# A helical minibinder against a Clostridium DUF1659 protein

The target was a DUF1659 domain-containing protein from Clostridium: MAKSTLVKSDVAIKYHFGQDEKGKELYRKQRLTKLKPTATDEDVFVVATAVSKFLEDPVTEIFKENENLLTNM

The starting design was a 92-residue minibinder: DEPKRRAIAAALRNADDAEWIEVLYEEIEKEYELGDIENIMRIMDKFFPVAMKLLTRISDDPETYELVRRAFRRYYRRIMDAFEEEEDEEDD

The two are predicted to dock like this:
């Protein structure tokens, strides 16, 4: 029987910050790291959205990134 | 619109932190369009503690706390600078 353990939980805010010399759109990710296991998706989204609004460049996407370790239990 | 503001204030007294922060941000955007810098600053003074409280409840990362604090200070400074430029003196 496999057991899943959450070992990493971050939110990544992807935003546009410029273009290179060839006109290619450039993006960056700002991370809020070490999310608590008890943090709800709604609270995480509200905080990430609030932070994104204080970035100078337009935000395109917000990701929740979890890593789970699978073990035999 | 005093009756509308009282209804909003009553709802916010019962709202959780997540609902509170979204309402405050919407008010900042409205006041920014109106150019009411003093009201923006009052709302920001309420917004920041709520945002930090919610942040510390969802994350354990002190570097993330500092990042968000710096972002708020930069945003606050940008608002101040924008209104200061509009008030340049050139008469008399």
């Amino acid at each position: 029987m496999a057991k899943s353990t959450l070992v990493k939980s971050d939110v990544a805010i992807k935003y546009h910050f410029g273009q290179d010399e060839k006109g290619k759109e450039l993006y960056r990710k700002q991370r809020l790291t070490k999310l608590k296991p008890t943090a709800t998706d709604e609270d995480v989204f509200v905080v990430a959205t609030a932070v994104s609004k204080f970035l100078e460049d337009p935000v395109t996407e917000i990701f929740k990134e979890n890593e789970n370790l699978l073990t035999n239990m | 619109d005093e009756p509308k503001r009282r209804a909003i204030a009553a709802a916010l007294r019962n709202a959780d932190d997540a609902e509170w922060i979204e309402v405050l941000y919407e008010e900042i955007e409205k006041e920014y369009e109106l150019g009411d810098i003093e009201n923006i600053m009052r709302i920001m003074d309420k917004f920041f503690p709520v945002a930090m409280k919610l942040l510390t409840r969802i994350s354990d990362d002190p570097e993330t706390y500092e990042l968000v604090r710096r972002a708020f200070r930069r945003y606050y400074r940008r608002i101040m600078d924008a209104f200061e430029e509009e008030e340049d003196e050139e008469d008399d």

The site had two parts. A target helix spanning Glu42 to Phe54 offered a nonpolar face (Val46, Val47, Ala50, Val51 and Phe54), with acidic Glu42 and Asp43 at one end and Lys53 near the other. Beside it, a target strand and loop, Gln30 to Lys36, offered backbone groups for hydrogen bonding. All three binder helices met the target helix, while the end of helix 2, the following loop and the start of helix 3 engaged the strand and loop.

All structures and binding effects described here were computed, and none is an experimental observation. Each variant carried substitutions in the binder and was compared with the template, meaning the best design up to that point.

## Around target Phe54 and the neighbouring strand

As a variant of the template, Phe47Val + Leu54Ala was predicted to bind about equally well. Both positions lay in helix 2. Val47 lost the ring's contact with target Phe54, while Ala54 sat against target Asp43 and Val46 instead of target Val47. Binder Tyr25 picked up target Ala50, perhaps offsetting the losses, which included hydrogen bonds to target Thr33. The starting design remained the template.

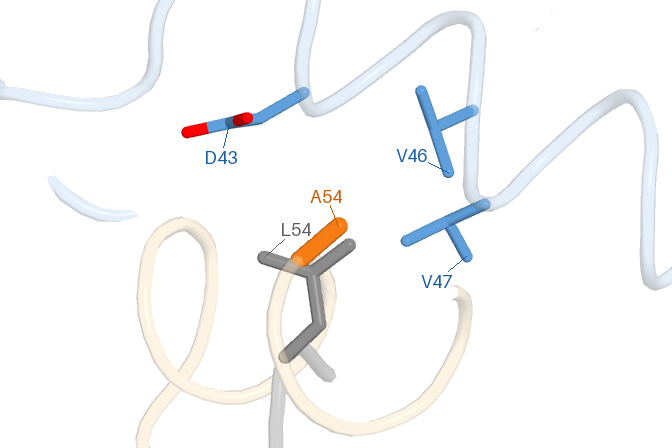
Leu54Ala beside target Asp43, Val46 and Val47, with the old side chain gray, the new one orange and target residues blue. Only one of the repeated predictions is pictured each time, with dashes for its possible hydrogen bonds; the text follows the consensus of the predictions, so the two can differ.

For Glu22Ser + Arg78Tyr, predicted affinity was lower than the template's. Binder Glu22 had only grazed target Val46, but Arg78 in helix 3 had formed a salt bridge with target Glu56 and a hydrogen bond to the backbone of target Phe54. Losing arginine's charge seemed the likelier cause, although the variant yielded no reliable bound structure.

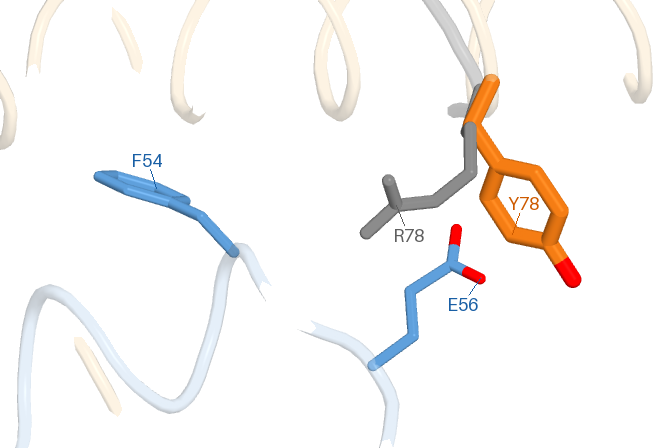
Arg78Tyr with target Phe54 and Glu56.

The Arg57Gly + Arg78Gln variant showed poorer predicted binding. Glutamine could hydrogen-bond but could not pair its charge with target Glu56 as arginine had. Glycine might also have loosened helix 2, where Arg57 had brushed target Lys36. The binder's placement was too uncertain to check either idea.

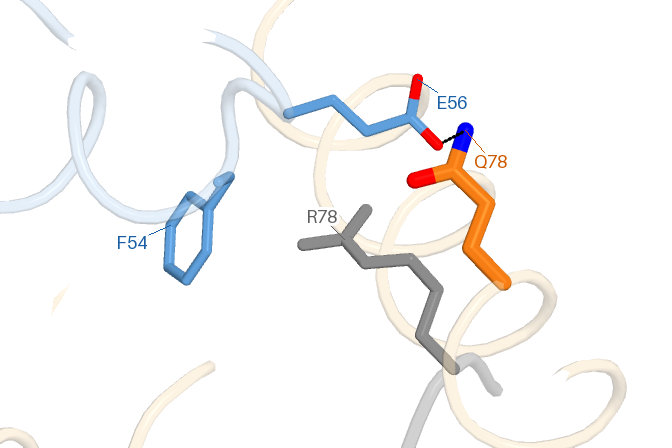
Arg78Gln with target Phe54 and Glu56.

Phe47Leu + Val68Arg was predicted to be a far weaker binder than the template. Val68 in helix 3 had rested on target Val51, so arginine probably forced a long, charged side chain into a nonpolar space. No dependable complex emerged, but the earlier tolerance of valine at binder position 47 made Phe47Leu the lesser suspect.

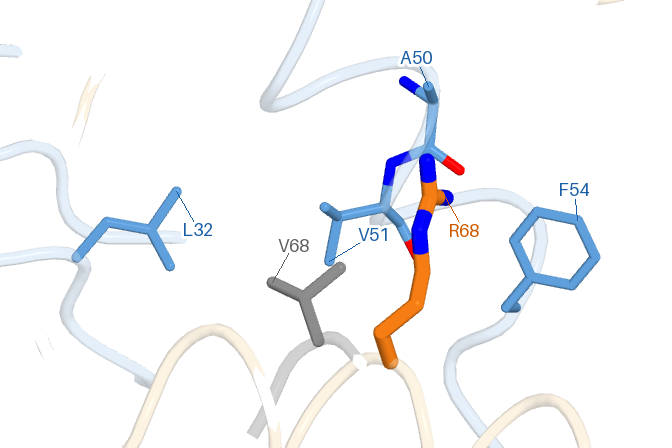
Val68Arg with target Leu32, Ala50, Val51 and Phe54.

For Ala51Leu + Thr64Asn, predicted affinity was higher. Ala51 in helix 2 had made no lasting contact, whereas leucine reached target Ala50 and Phe54, plausibly filling a hydrophobic gap. In helix 3, Asn64 kept threonine's contact with target Leu32 and its bond to the backbone of target Thr33, though not the bond to that residue's side chain. Both substitutions entered the template.

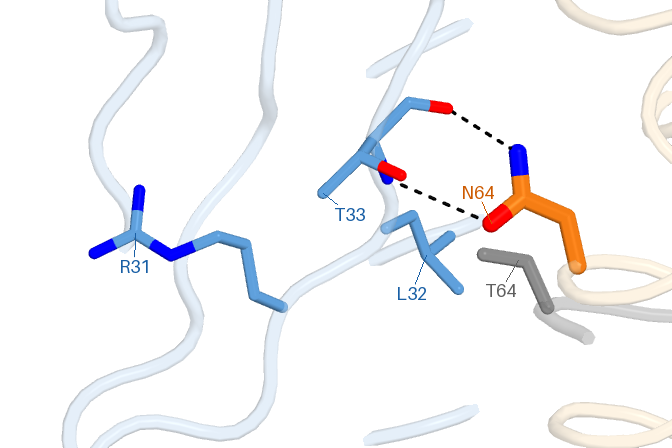
Thr64Asn with target Arg31, Leu32 and Thr33.

## The target helix near Asp43 and Val46

The Ala18Ser + Phe72Ile variant showed essentially unchanged predicted binding. Ser18 in helix 1 met target Val46 more lightly than alanine had. Ile72 in helix 3 still lay against target Phe54, suggesting that this contact did not require an aromatic ring. Neither substitution was kept.

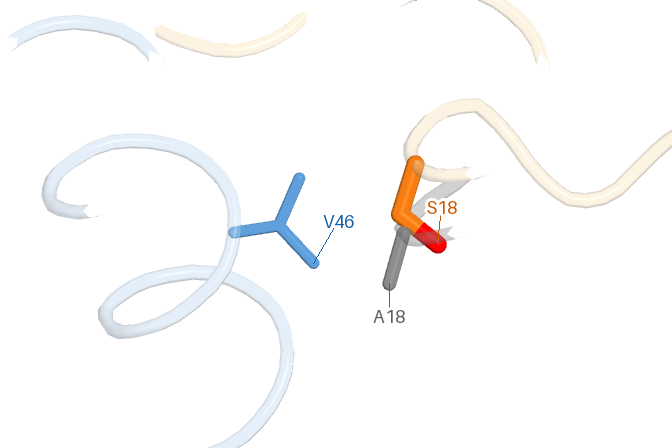
Ala18Ser with target Val46.

Asp17Asn + Arg57Ile was modelled as a much weaker binder than the template. Asp17 in helix 1 had no stable target partner, but Arg57 by now formed a salt bridge with target Asp43. Isoleucine removed that charge and, being branched near the backbone, may have suited the helix poorly. The variant could not be placed reliably.

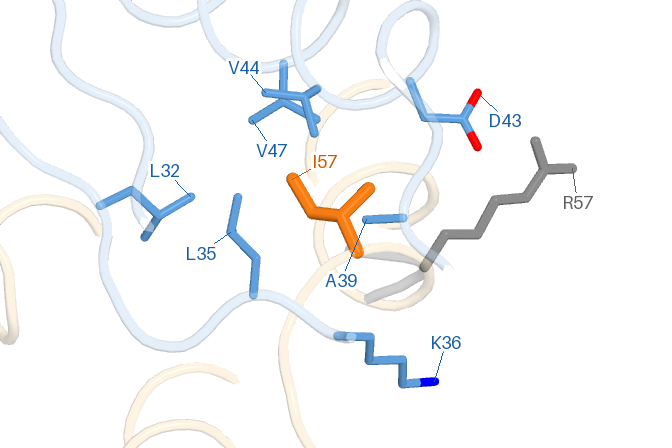
Arg57Ile with nearby target residues, including Lys36, Ala39 and Asp43.

For Glu22Trp + Arg57Leu, computed affinity was far lower. The pair removed the charges that had linked binder Glu22 to target Lys53 and binder Arg57 to target Asp43, and the bound arrangement became uncertain. Since leucine suits helices, branching alone seemed unlikely to explain the results at position 57.

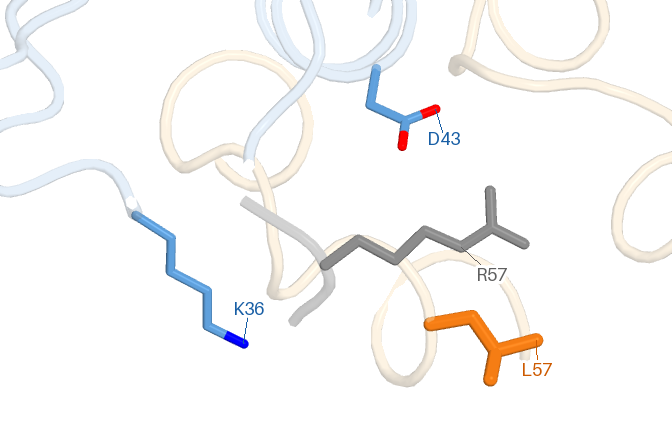
Arg57Leu, laid onto the template's pose, with target Lys36 and Asp43.

The Phe47Tyr + Leu54Glu variant showed about the same predicted binding. Binder Tyr47 lost touch with target Phe54, and Glu54 met target Val46 while bringing a negative charge close to target Asp43. Both looked unfavourable, but new contacts from binder Trp20 and Ile21 to target Val46 may have compensated. The template stayed as it was.

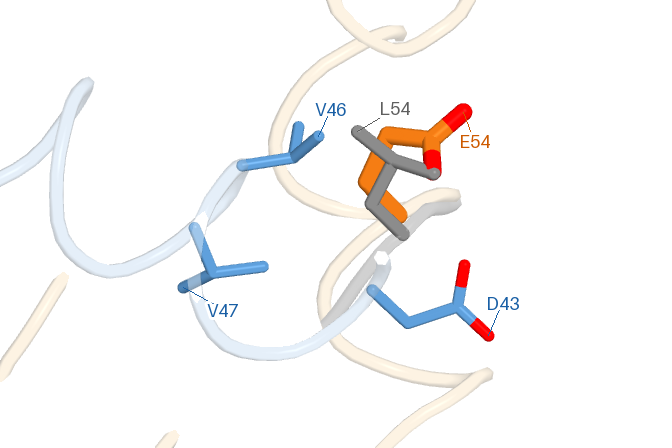
Leu54Glu with target Asp43, Val46 and Val47.

## The target loop from Thr33 to Lys36

As a variant of the template, Arg57Glu + Ile58Val was predicted to bind more weakly. Reversing the charge at position 57 ended the salt bridge with target Asp43. Val58 preserved the backbone hydrogen bond with target Lys36 and most of isoleucine's packing, but no longer reached target Leu35. Either loss could have contributed.

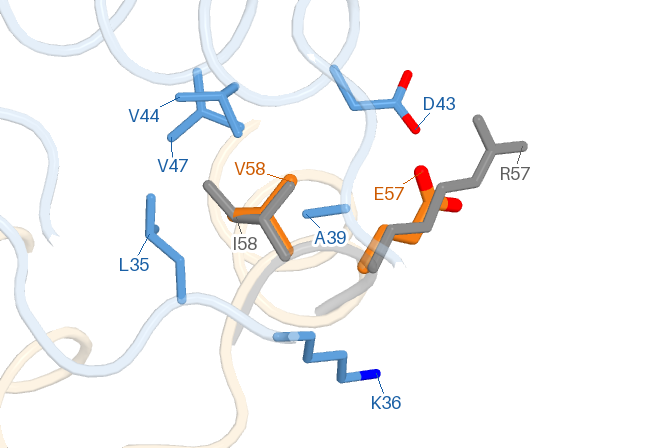
Ile58Val and Arg57Glu with target Leu35, Lys36, Ala39, Asp43, Val44 and Val47.

For Asp16Asn + Ser59Tyr, predicted affinity was lower. Binder position 16 made no persistent contact in either form. In the binder's loop, Tyr59 lay against target Lys34 and Leu35 and bonded to the backbone of target Thr33, where serine had only skimmed the surface. However, binder Asn64 lost its hold on target Leu32 and Thr33, and binder Asp61 left target Lys34, suggesting that the ring gained contacts at its neighbours' expense.

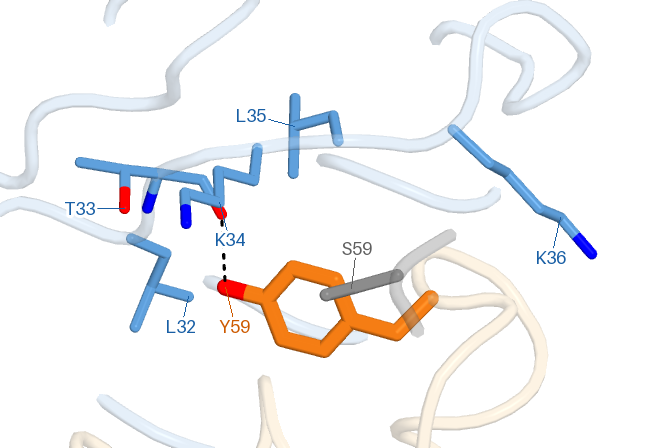
Ser59Tyr with target Leu32 through Lys36.

The Asp61Gln + Asn64Ile variant showed far poorer predicted binding. Isoleucine's side chain could not reproduce the hydrogen bond from Asn64 to the backbone of target Thr33, and replacing Asp61 may have disturbed the binder's loop beside target Lys34. Without a trustworthy structure, both explanations remained inferences.

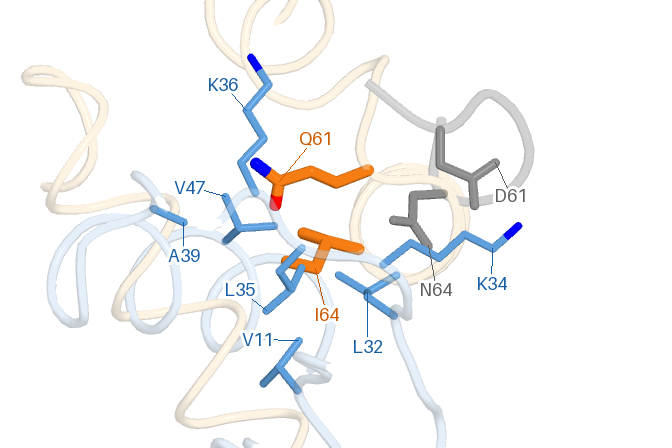
Asn64Ile and Asp61Gln, laid onto the template's pose, with target residues including Leu32, Lys34 and Leu35.

## Both ends of the target helix and the adjoining loop

Ala18Lys + Glu29Asp was predicted to be a stronger binder than the template. Lys18 kept the contact with target Val46 and added a salt bridge to target Glu42. Farther along helix 1, Asp29 paired with target Lys53, taking over from binder Glu22, whereas Glu29 had lacked a regular partner. Complementary charges at both ends of the target helix plausibly explained the gain, and both substitutions were carried forward.

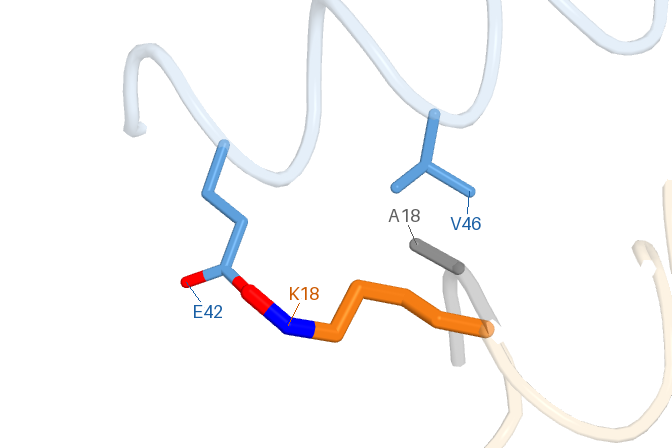
Ala18Lys with target Glu42 and Val46.

For Ser59Tyr + Phe72Tyr, modelled affinity was far lower than the new template's. Tyr59 spread across target Leu32 to Leu35, and Tyr72 stayed against target Phe54. These contacts did not explain the drop, although Ser59Tyr had now appeared in two unfavourable pairs.

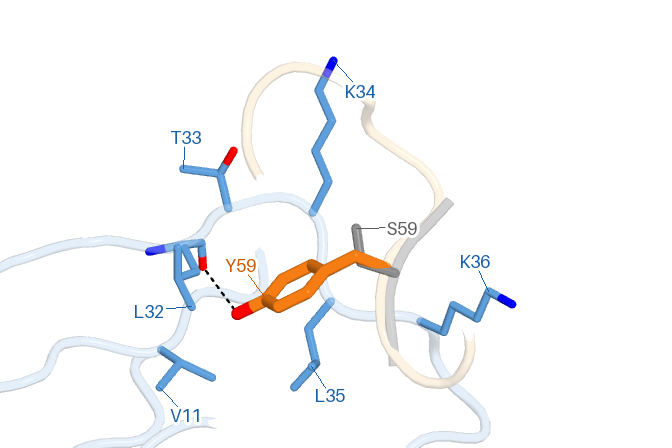
Ser59Tyr with target Val11 and Leu32 through Lys36.

The Ile58Pro + Phe72Ile variant showed much poorer computed binding. Binder Ile58 had nestled among target Leu35, Ala39, Asp43, Val44 and Val47, with its backbone bonded to target Lys36. Proline has less reach and constrains the backbone, so it probably disrupted this arrangement, and no convincing complex was obtained. Phe72Ile, tolerated in an earlier pair, seemed less likely to be responsible.

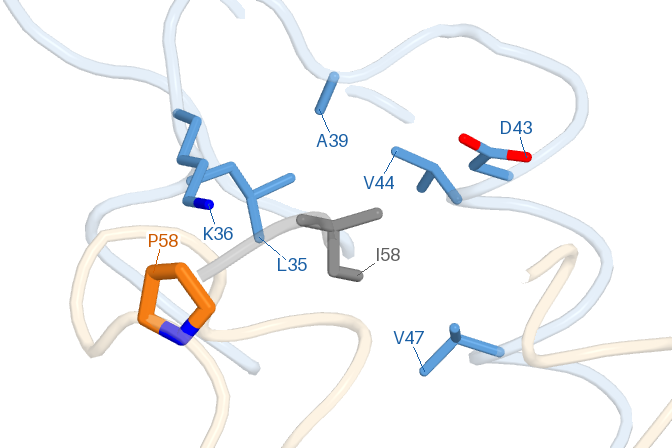
Ile58Pro, laid onto the template's pose, with target Leu35, Lys36, Ala39, Asp43, Val44 and Val47.

Ile58Thr + Tyr75Ala was expected to bind far more weakly than the template. Threonine offered a smaller, polar side chain to the largely nonpolar pocket that Ile58 had filled, while alanine removed a helix 3 ring from target Phe54. Both could have cost hydrophobic packing, but the variant's position on the target was unresolved.

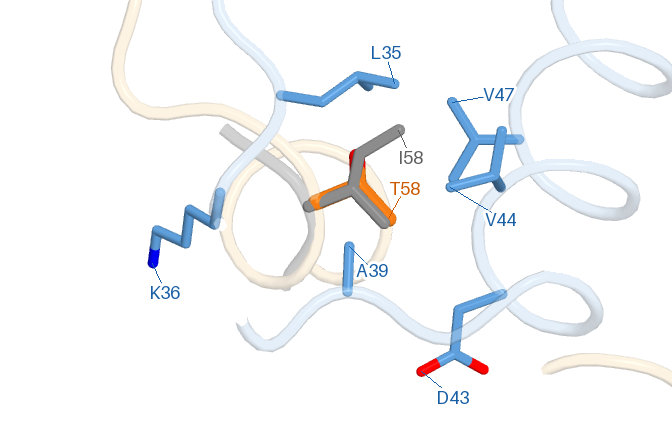
Ile58Thr with target Leu35, Lys36, Ala39, Asp43, Val44 and Val47.

## The nonpolar face of the target helix

For Glu22Gln + Phe72Tyr, predicted affinity was higher. Binder position 22 had no sustained contact before or after, and Tyr72 met target Phe54 as phenylalanine had. Elsewhere, binder Tyr25 gained target Thr49, and binder Arg57 lost its salt bridge with target Asp43, so that bridge was apparently dispensable here. The contacts gave no clear reason for the gain, but the result cast further suspicion on Tyr59 in its earlier pairing with Tyr72. Gln22 and Tyr72 joined the template.

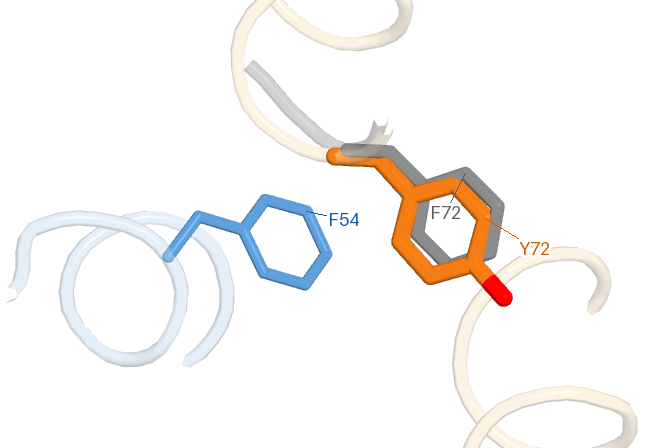
Phe72Tyr with target Phe54.

The Leu51Ala + Asp60Thr variant showed poorer predicted binding. Binder Leu51 had covered target Val47, Ala50, Val51 and Phe54, whereas alanine scarcely reached target Ala50. In the loop, Thr60 traded a salt bridge with target Lys36 for packing against it and a backbone hydrogen bond with target Lys34. The result fitted a need for bulk at position 51, though the lost charge could also have mattered.

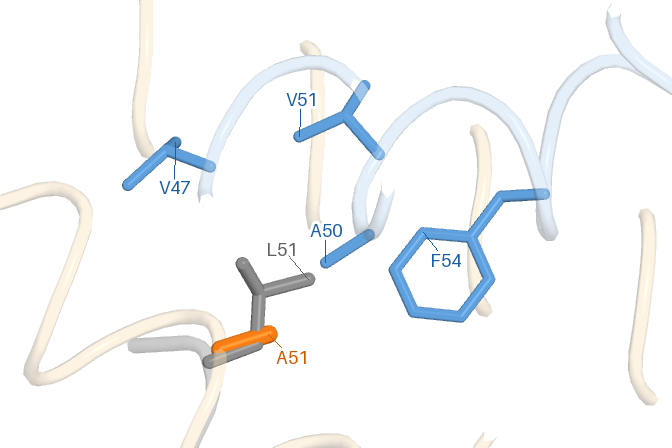
Leu51Ala with target Val47, Ala50, Val51 and Phe54.

As a variant of the template, Leu54Phe + Ala82Lys was predicted to be a weaker binder. The new ring pressed against target Asp43 and Val46, where leucine had made only glancing contacts, and Lys82 in helix 3 found no steady partner. Binder Ile21, Phe47 and Phe48 lost contacts with target Ala50, Lys53 and Phe54, respectively, so the added bulk may have shifted the helices. The pair was not kept.

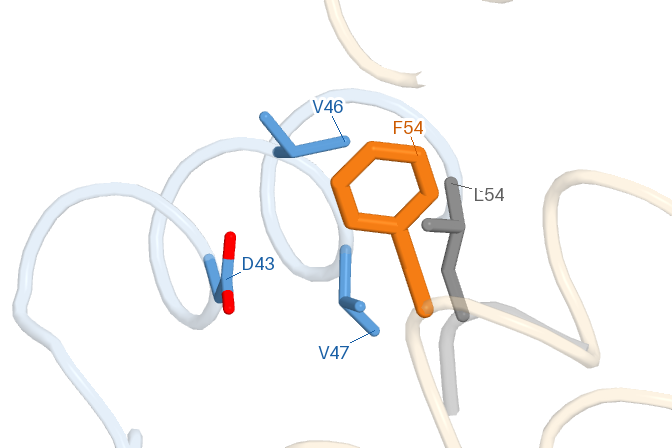
Leu54Phe with target Asp43, Val46 and Val47.

## The whole interface

The best design carried Ala18Lys + Glu22Gln + Glu29Asp + Ala51Leu + Thr64Asn + Phe72Tyr. It was predicted to bind far better than the starting design, and its interface was modelled with confidence.

Its sequence was: DEPKRRAIAAALRNADDKEWIQVLYEEIDKEYELGDIENIMRIMDKFFPVLMKLLTRISDDPENYELVRRAYRRYYRRIMDAFEEEEDEEDD

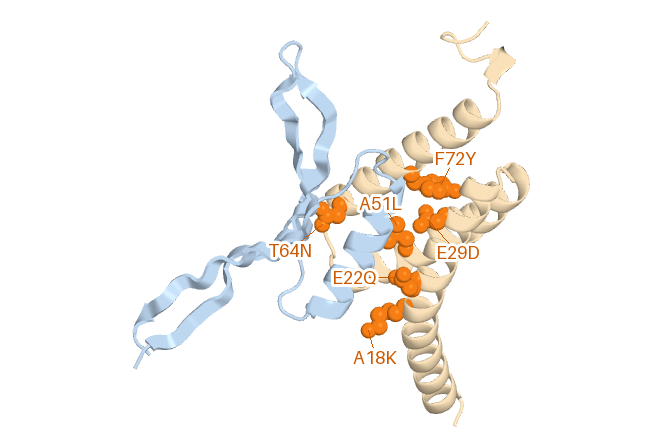
The final complex, with the target pale blue, the binder pale orange and side chains that differ from the start as orange spheres.

Because substitutions came in pairs, the role of each position remained an inference. The predictions favoured a hydrophobic centre on the binder: leucine at position 51 across the target helix, isoleucine at 58 in the pocket beside target Leu35, and compact valine at 68 against target Val51. Large side chains at binder positions 72 and 75, both tyrosine in the best design, flanked target Phe54.

Around that centre, the predictions favoured complementary polar groups. Binder Lys18 faced target Glu42 and Asp43, Asp29 faced target Lys53, and Asp60 faced target Lys36. Binder position 64 suited a side chain able to hydrogen-bond to the backbone of target Thr33. Arginine was preferred at binder positions 57 and 78, where every variant replacing it fared worse, although salt bridges alone did not account for this.

Binder positions 47 and 54 were more forgiving, apart from doubt over a bulky ring at 54. The predictions argued against a charge at 68, proline or threonine at 58, isoleucine at 64, and tyrosine in place of the small serine at 59.